# Designing a minibinder for a helix-hairpin-helix protein

A tryptophan on a helix is the most distinctive residue of this site on the target, a helix-hairpin-helix domain-containing protein from the Rhizobium/Agrobacterium group. Every structure and outcome described here is computed, not measured in a laboratory.

Target sequence: MHSRQPTKRSDLVIRSNLPGWLIKALRESGVKRLSRLQQMSDKEVLDLPGVGTRSLQIIRTALAPDQQMH

Starting binder sequence: SSSYRFSPRSLRLINRRVDEIIRMLRAGEFDSEEDLALVEDGLDFLLERTGGYPETRRRVEAAKRALEAEKARRAAQ

Predicted starting complex, target first:
């Protein structure tokens, strides 16, 4: 079967591969898009209820490949 | 730094999230060890930031106790 190039990755937090608890915490805090999450400083992310340094590290790792796209 | 700029709305959101965590821990609703580790990390970070808010800090401490009890229950199985 010939496959086409996959569509671009979704910008929606709910469609990400982040851990389920983290998706819940982000969405309940009003953070629905990965692009918005990427623009937030570390302090802003850590201010989200239920988000600590391990969650921040997971977020930064998950978003790093997008910064290397042309 | 961990400045004390919690608005009343922010404190309400923190309190509700922590109360929900306690309920979920007591009900055994966390299915993965990764989610428990993320919860622990978040609670530890809140302990560092809520020193100026005794009622919120007490909630976070209660959630830490619930987390330790759940860890002990799983270790005993």
């Amino acid at each position: 079967m010939h496959s086409r190039q996959p569509t671009k990755r979704s910008d929606l937090v709910i469609r990400s591969n982040l851990p389920g608890w983290l998706i819940k915490a982000l969405r309940e805090s009003g953070v629905k898009r990965l692009s918005r999450l990427q623009q937030m400083s570390d302090k802003e992310v850590l201010d989200l209820p239920g988000v600590g340094t391990r969650s921040l590290q997971i977020i930064r790792t998950a978003l790093a490949p997008d910064q290397q796209m042309h | 730094s961990s400045s004390y700029r919690f608005s009343p709305r922010s404190l309400r959101l923190i309190n509700r999230r922590v109360d929900e965590i306690i309920r979920m821990l007591r009900a055994g609703e966390f299915d993965s060890e990764e989610d428990l580790a993320l919860v622990e990390d978040g609670l530890d970070f809140l302990l560092e930031r809520t020193g100026g808010y005794p009622e919120t800090r007490r909630r976070v401490e209660a959630a830490k106790r619930a987390l330790e009890a759940e860890k002990a229950r799983r270790a005993a199985q």

In the starting model, binder residues R17, I21, F30, D35 and V39 surround the target's W21. The binder's first helix also reaches target K24, A25, E28 and P49, while its second meets L46, D47 and the stretch from G52 to R54. Each variant is made from the working design, the best so far, and compared with it.

## Charged contacts on both helices

What does R17N/R49K/T56V do to the starting binder? Predicted binding is far weaker. Binder R17 originally lies against target W21, A25 and P49 and pairs with E28, while binder R49 pairs with target D47. T56, in the binder's third helix, has no lasting contact. The variant cannot be placed reliably, so disrupted salt bridges are only a possible cause, and no single edit can be blamed.

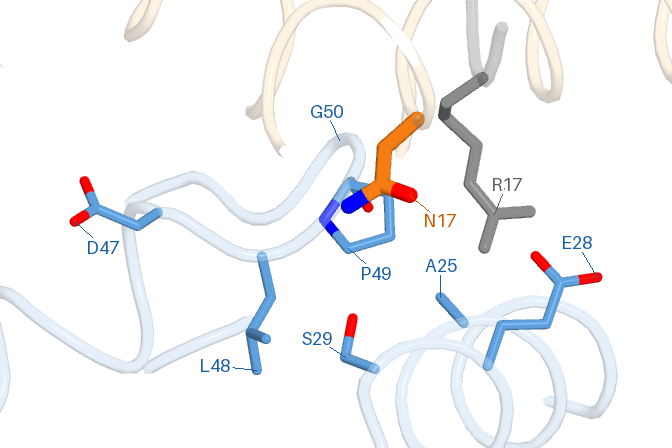
R17N near target A25, E28 and P49, with the old side chain in gray, the new in orange and target residues in blue. Dashes in these pictures mark polar contacts in a single prediction; the text follows the consensus of the predictions, so the two can differ.

How does E20D/I21F/D41G fare? Computed binding goes down sharply, leaving no dependable bound arrangement. Beforehand, binder E20 forms a salt bridge with target K24, and I21 touches target W21. Binder D41 hydrogen-bonds to the backbone of target T53 and R54 at the start of a helix, where free amide groups suit a carboxylate. Glycine cannot supply that group, though the other edits may also contribute.

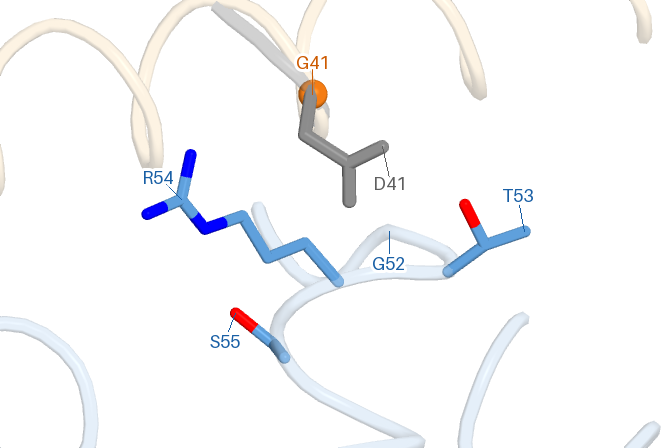
D41G beside target G52, T53, R54 and S55, with the variant laid onto the earlier design's pose.

## The second helix, from W21 to L46 of the target

What comes of V39A/F45L/K64L? Predicted binding is improved, and this becomes the working design. Binder A39 keeps valine's contact with target W21, and L45 keeps phenylalanine's contact with target L46 but gives up G52. Position 64, in the third helix, has no persistent contact either way. Smaller side chains may let the second helix sit more comfortably, but the contribution of each edit is unknown.

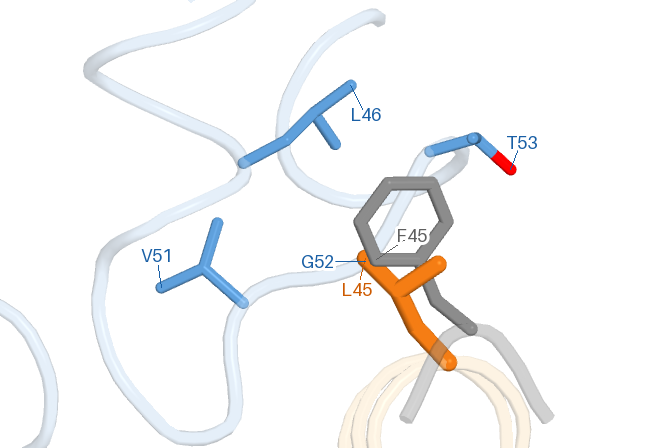
F45L beside target L46, V51, G52 and T53.

What about L45M alone? It is expected to reduce affinity greatly. Binder L45 rests on target L46, whereas with methionine the whole binder's placement becomes uncertain. Both are hydrophobic, so shape or flexibility may matter, although this small contact hardly explains so large an effect.

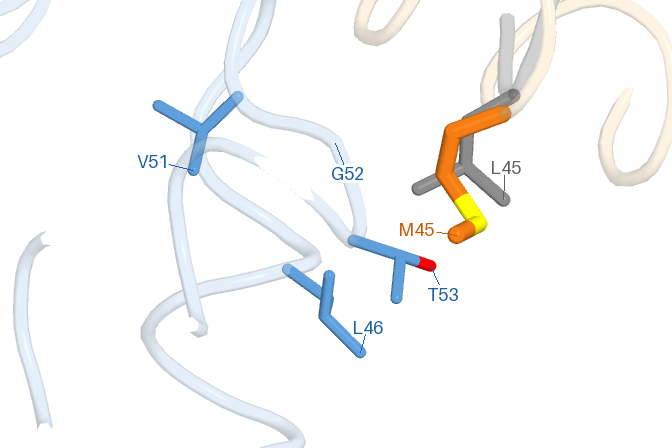
L45M with target L46, V51, G52 and T53.

How does the design respond to A39I/D41K/R49V? The combination is computed to be highly unfavorable, and no convincing complex emerges. In the working design, A39 touches target W21, D41 bonds to target T53 and R54, and R49 engages target D47 and the backbone of L46. Lysine plausibly brings an unsuitable charge to the start of the target helix, valine cannot form a salt bridge, and isoleucine may crowd the tryptophan.

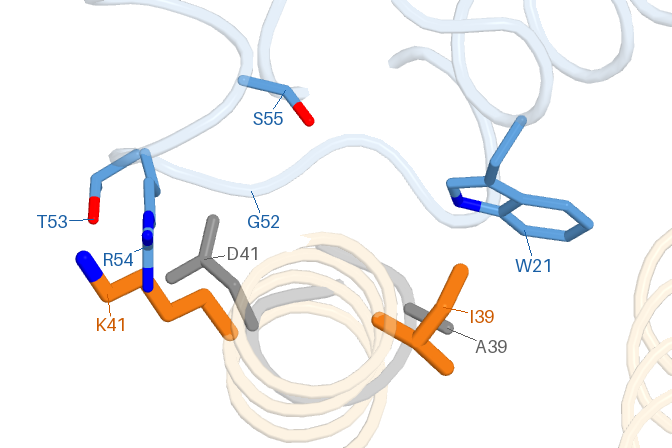
D41K and A39I with target W21 and G52 through S55, with the variant laid onto the earlier design's pose.

Does A39S make a difference? Predicted binding is much weaker. The methyl group of binder A39 lies against target W21, but the serine variant finds no reliable position. Since the two side chains are close in size, the likely cost is a polar hydroxyl in a hydrophobic contact.

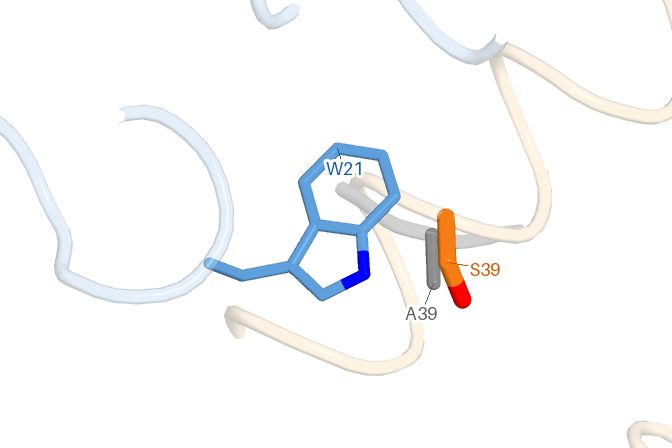
A39S next to target W21.

Where does I21M/A39V/L45I lead? Computed binding goes down a long way. Binder M21 and V39 still meet target W21, but I45 only grazes L46, V51 and G52. Binder R17 also loses a hydrogen bond to the backbone of target P49, while L13 gains contact with that proline. Branching near the backbone at positions 39 and 45 may shift the fit, though the edits are not separated.

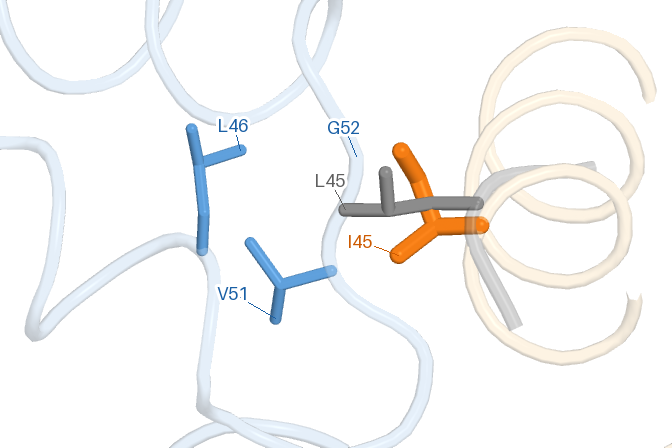
L45I near target L46, V51 and G52.

## The first helix, from W21 to P49 of the target

What is the effect of I21Q? Predicted binding is reduced. Glutamine touches target W21 as isoleucine does, but binder E20 no longer rests against target K24, and binder M24 loses its contact with W21. In this setting, the polar side chain seems to loosen neighboring contacts.

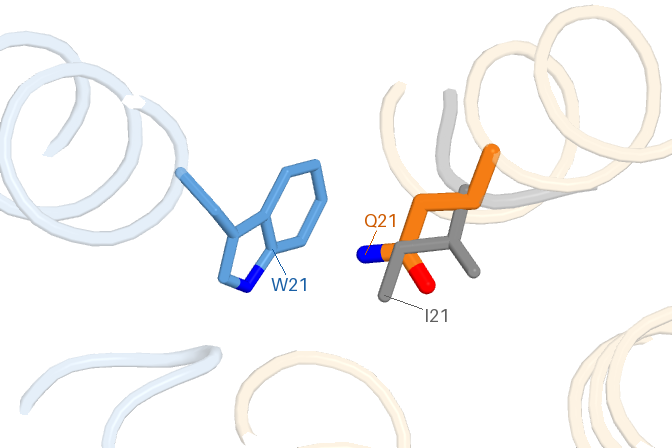
I21Q next to target W21.

How does R17V compare? It is expected to enhance affinity and is carried forward. Binder R17 has a salt bridge to target E28 and a hydrogen bond to the backbone of P49. Valine instead makes nonpolar contact with A25 and P49, and binder L13 now reaches target S29 and P49. A compact hydrophobic residue may suit this patch enough to outweigh the losses, which include binder E20's salt bridge to K24 and L45's contact with L46.

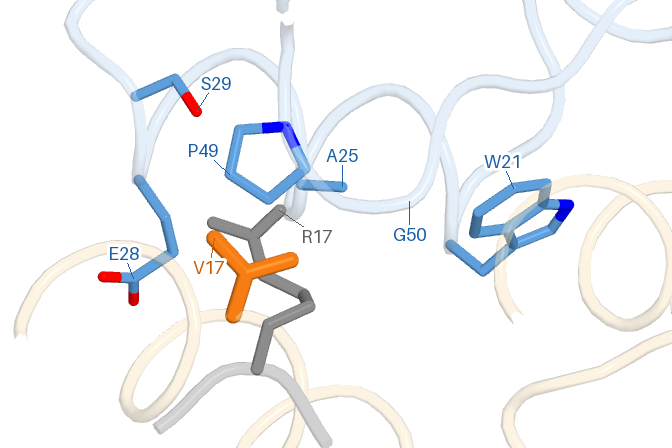
R17V among target W21, A25, E28 and P49.

What does I21Q do with V17 in place? Predicted binding is stronger, and the edit joins the working design. Where isoleucine lies against target W21, glutamine only brushes W21, A25 and G50. Binder R16 and V17 gain contact with target E28, V17 leaves A25, and E20 recovers its salt bridge to K24. The benefit may come from a repositioned helix, and the reversal shows that an edit's effect can depend on its neighbors.

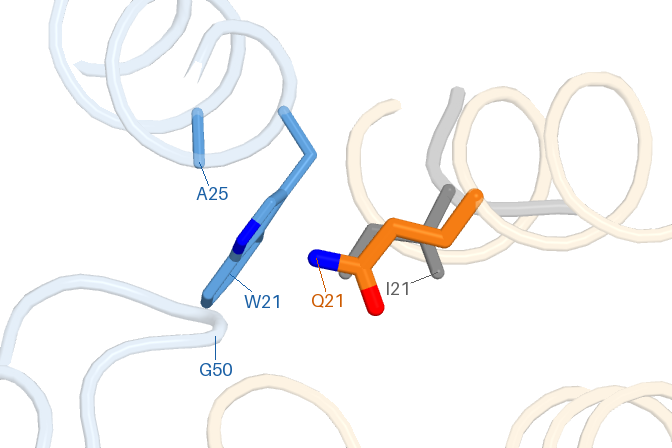
I21Q with target W21, A25 and G50.

## Binder position 13 and the loop beside W21

What happens with L13H/F30V/A39Y? Predicted binding is greatly reduced, with no trustworthy placement of the binder. In the working design, L13 touches target E28, S29 and P49, while F30 and A39 meet W21. Histidine adds polarity, valine removes an aromatic ring, and tyrosine needs far more room than alanine. Any of these could contribute.

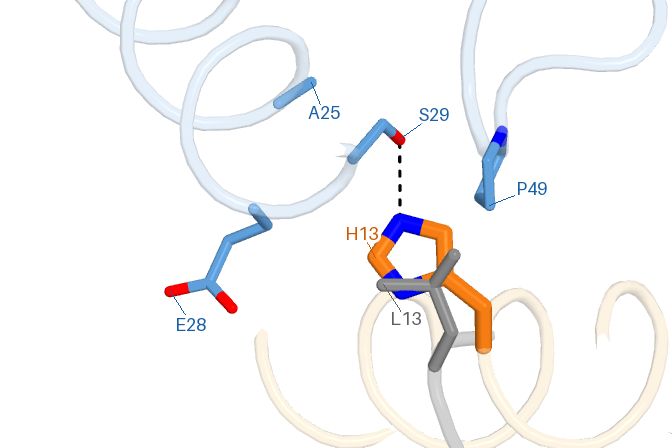
L13H near target A25, E28, S29 and P49.

And L13T by itself? Predicted binding is essentially unchanged, so leucine stays. Threonine keeps the contact with target E28 but loses S29 and P49, which suggests that leucine's extra reach is dispensable.

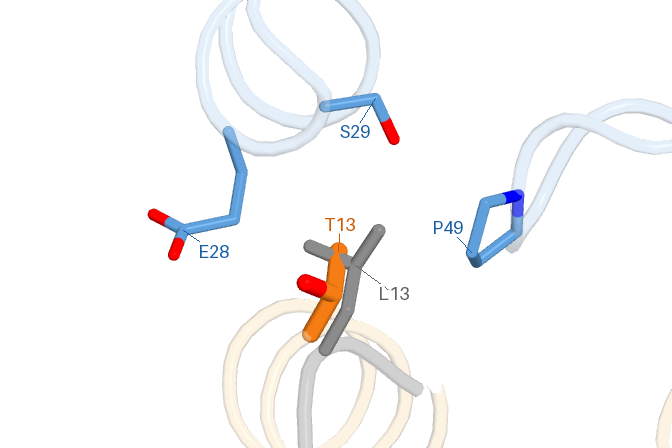
L13T beside target E28, S29 and P49.

What follows from F30R? Computed binding goes down steeply. F30, in the loop between the binder's first two helices, lies against target W21, whereas arginine holds no consistent contact. New contacts from binder Q21 to W21 and from L38 to target P19 do not compensate. The tryptophan appears to favor a hydrophobic ring here.

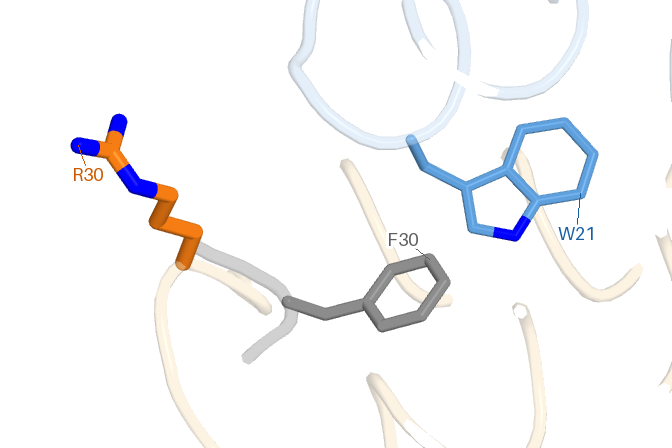
F30R next to target W21.

How does L13M/D35E/D41S turn out? It is computed to be strongly unfavorable, and the bound arrangement is uncertain. Before the edits, binder L13 meets target E28, S29 and P49, D35 touches P19 and W21, and D41 bonds to the backbone of T53 and R54. Losing the carboxylate at position 41 is a plausible cause, but the longer side chains at 13 and 35 cannot be excluded.

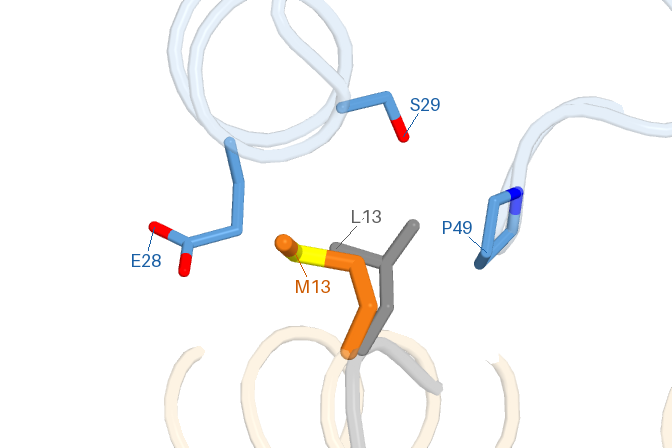
L13M near target E28, S29 and P49, with the variant laid onto the earlier design's pose.

## Around the target's K24

What does E20M change? Predicted binding stays about the same, and E20 is retained. Methionine gives up the salt bridge but still lies along target K24 and also touches A25. Binder R16 loses its packing against target E28, while binder R23 is no longer near the like charge of K24. These gains and losses may cancel.

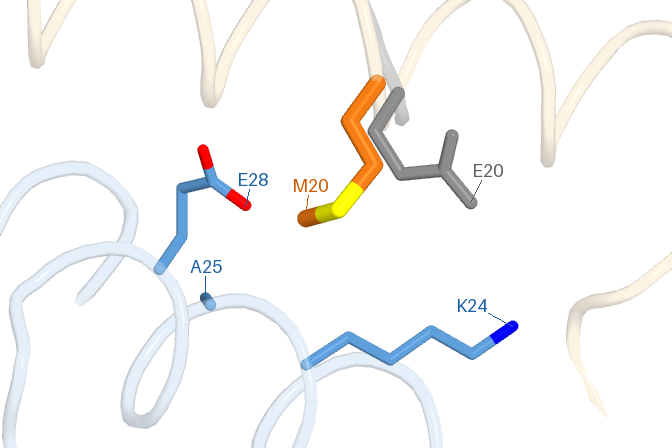
E20M beside target K24, A25 and E28.

What is the result of R23A? Computed binding holds roughly level, so the working design keeps R23. This first-helix arginine sits near target K24, another positive charge, while alanine has no regular contact. Any repulsion seems minor, perhaps because both long side chains can move in solvent.

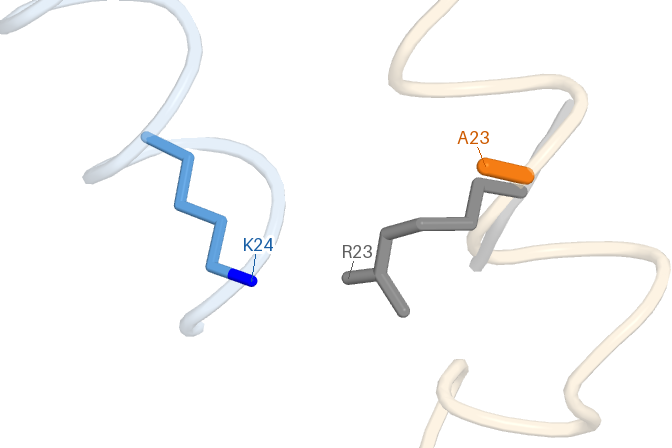
R23A near target K24.

## What the target wants from a binder

The best design overall carries R17V/I21Q/V39A/F45L/K64L. Its predicted binding is far stronger than the starting binder's, and its interface is modelled with confidence.

Final binder sequence: SSSYRFSPRSLRLINRVVDEQIRMLRAGEFDSEEDLALAEDGLDLLLERTGGYPETRRRVEAALRALEAEKARRAAQ

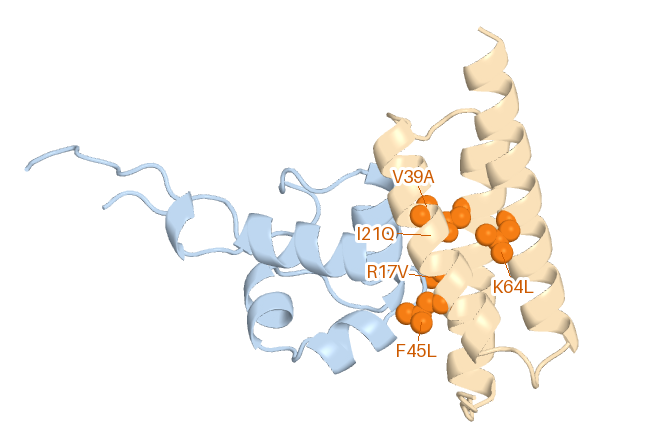
The final complex, with the target in pale blue, the binder in pale orange and side chains that differ from the start as orange spheres.

The predictions favor a mostly hydrophobic surround for target W21, formed by binder M24, F30, L38 and A39, with D35 alongside. They favor an aromatic ring at 30 and a small nonpolar residue at 39. Arginine at 30, serine at 39 and methionine in place of L45 are each best avoided.

On the first helix, the predictions favor compact, hydrophobic V17 against target P49, with R16 and E20 pairing with target E28 and K24. Glutamine at 21 helps alongside V17 but hurts alongside R17. Positions 13, 20 and 23 each tolerate the single edit tried.

On the second helix, the favored designs keep acidic D41 at the backbone of target T53 and R54, and basic R49 beside target D47. Every variant replacing either has much weaker predicted binding, so keeping both is prudent, although neither is tested alone.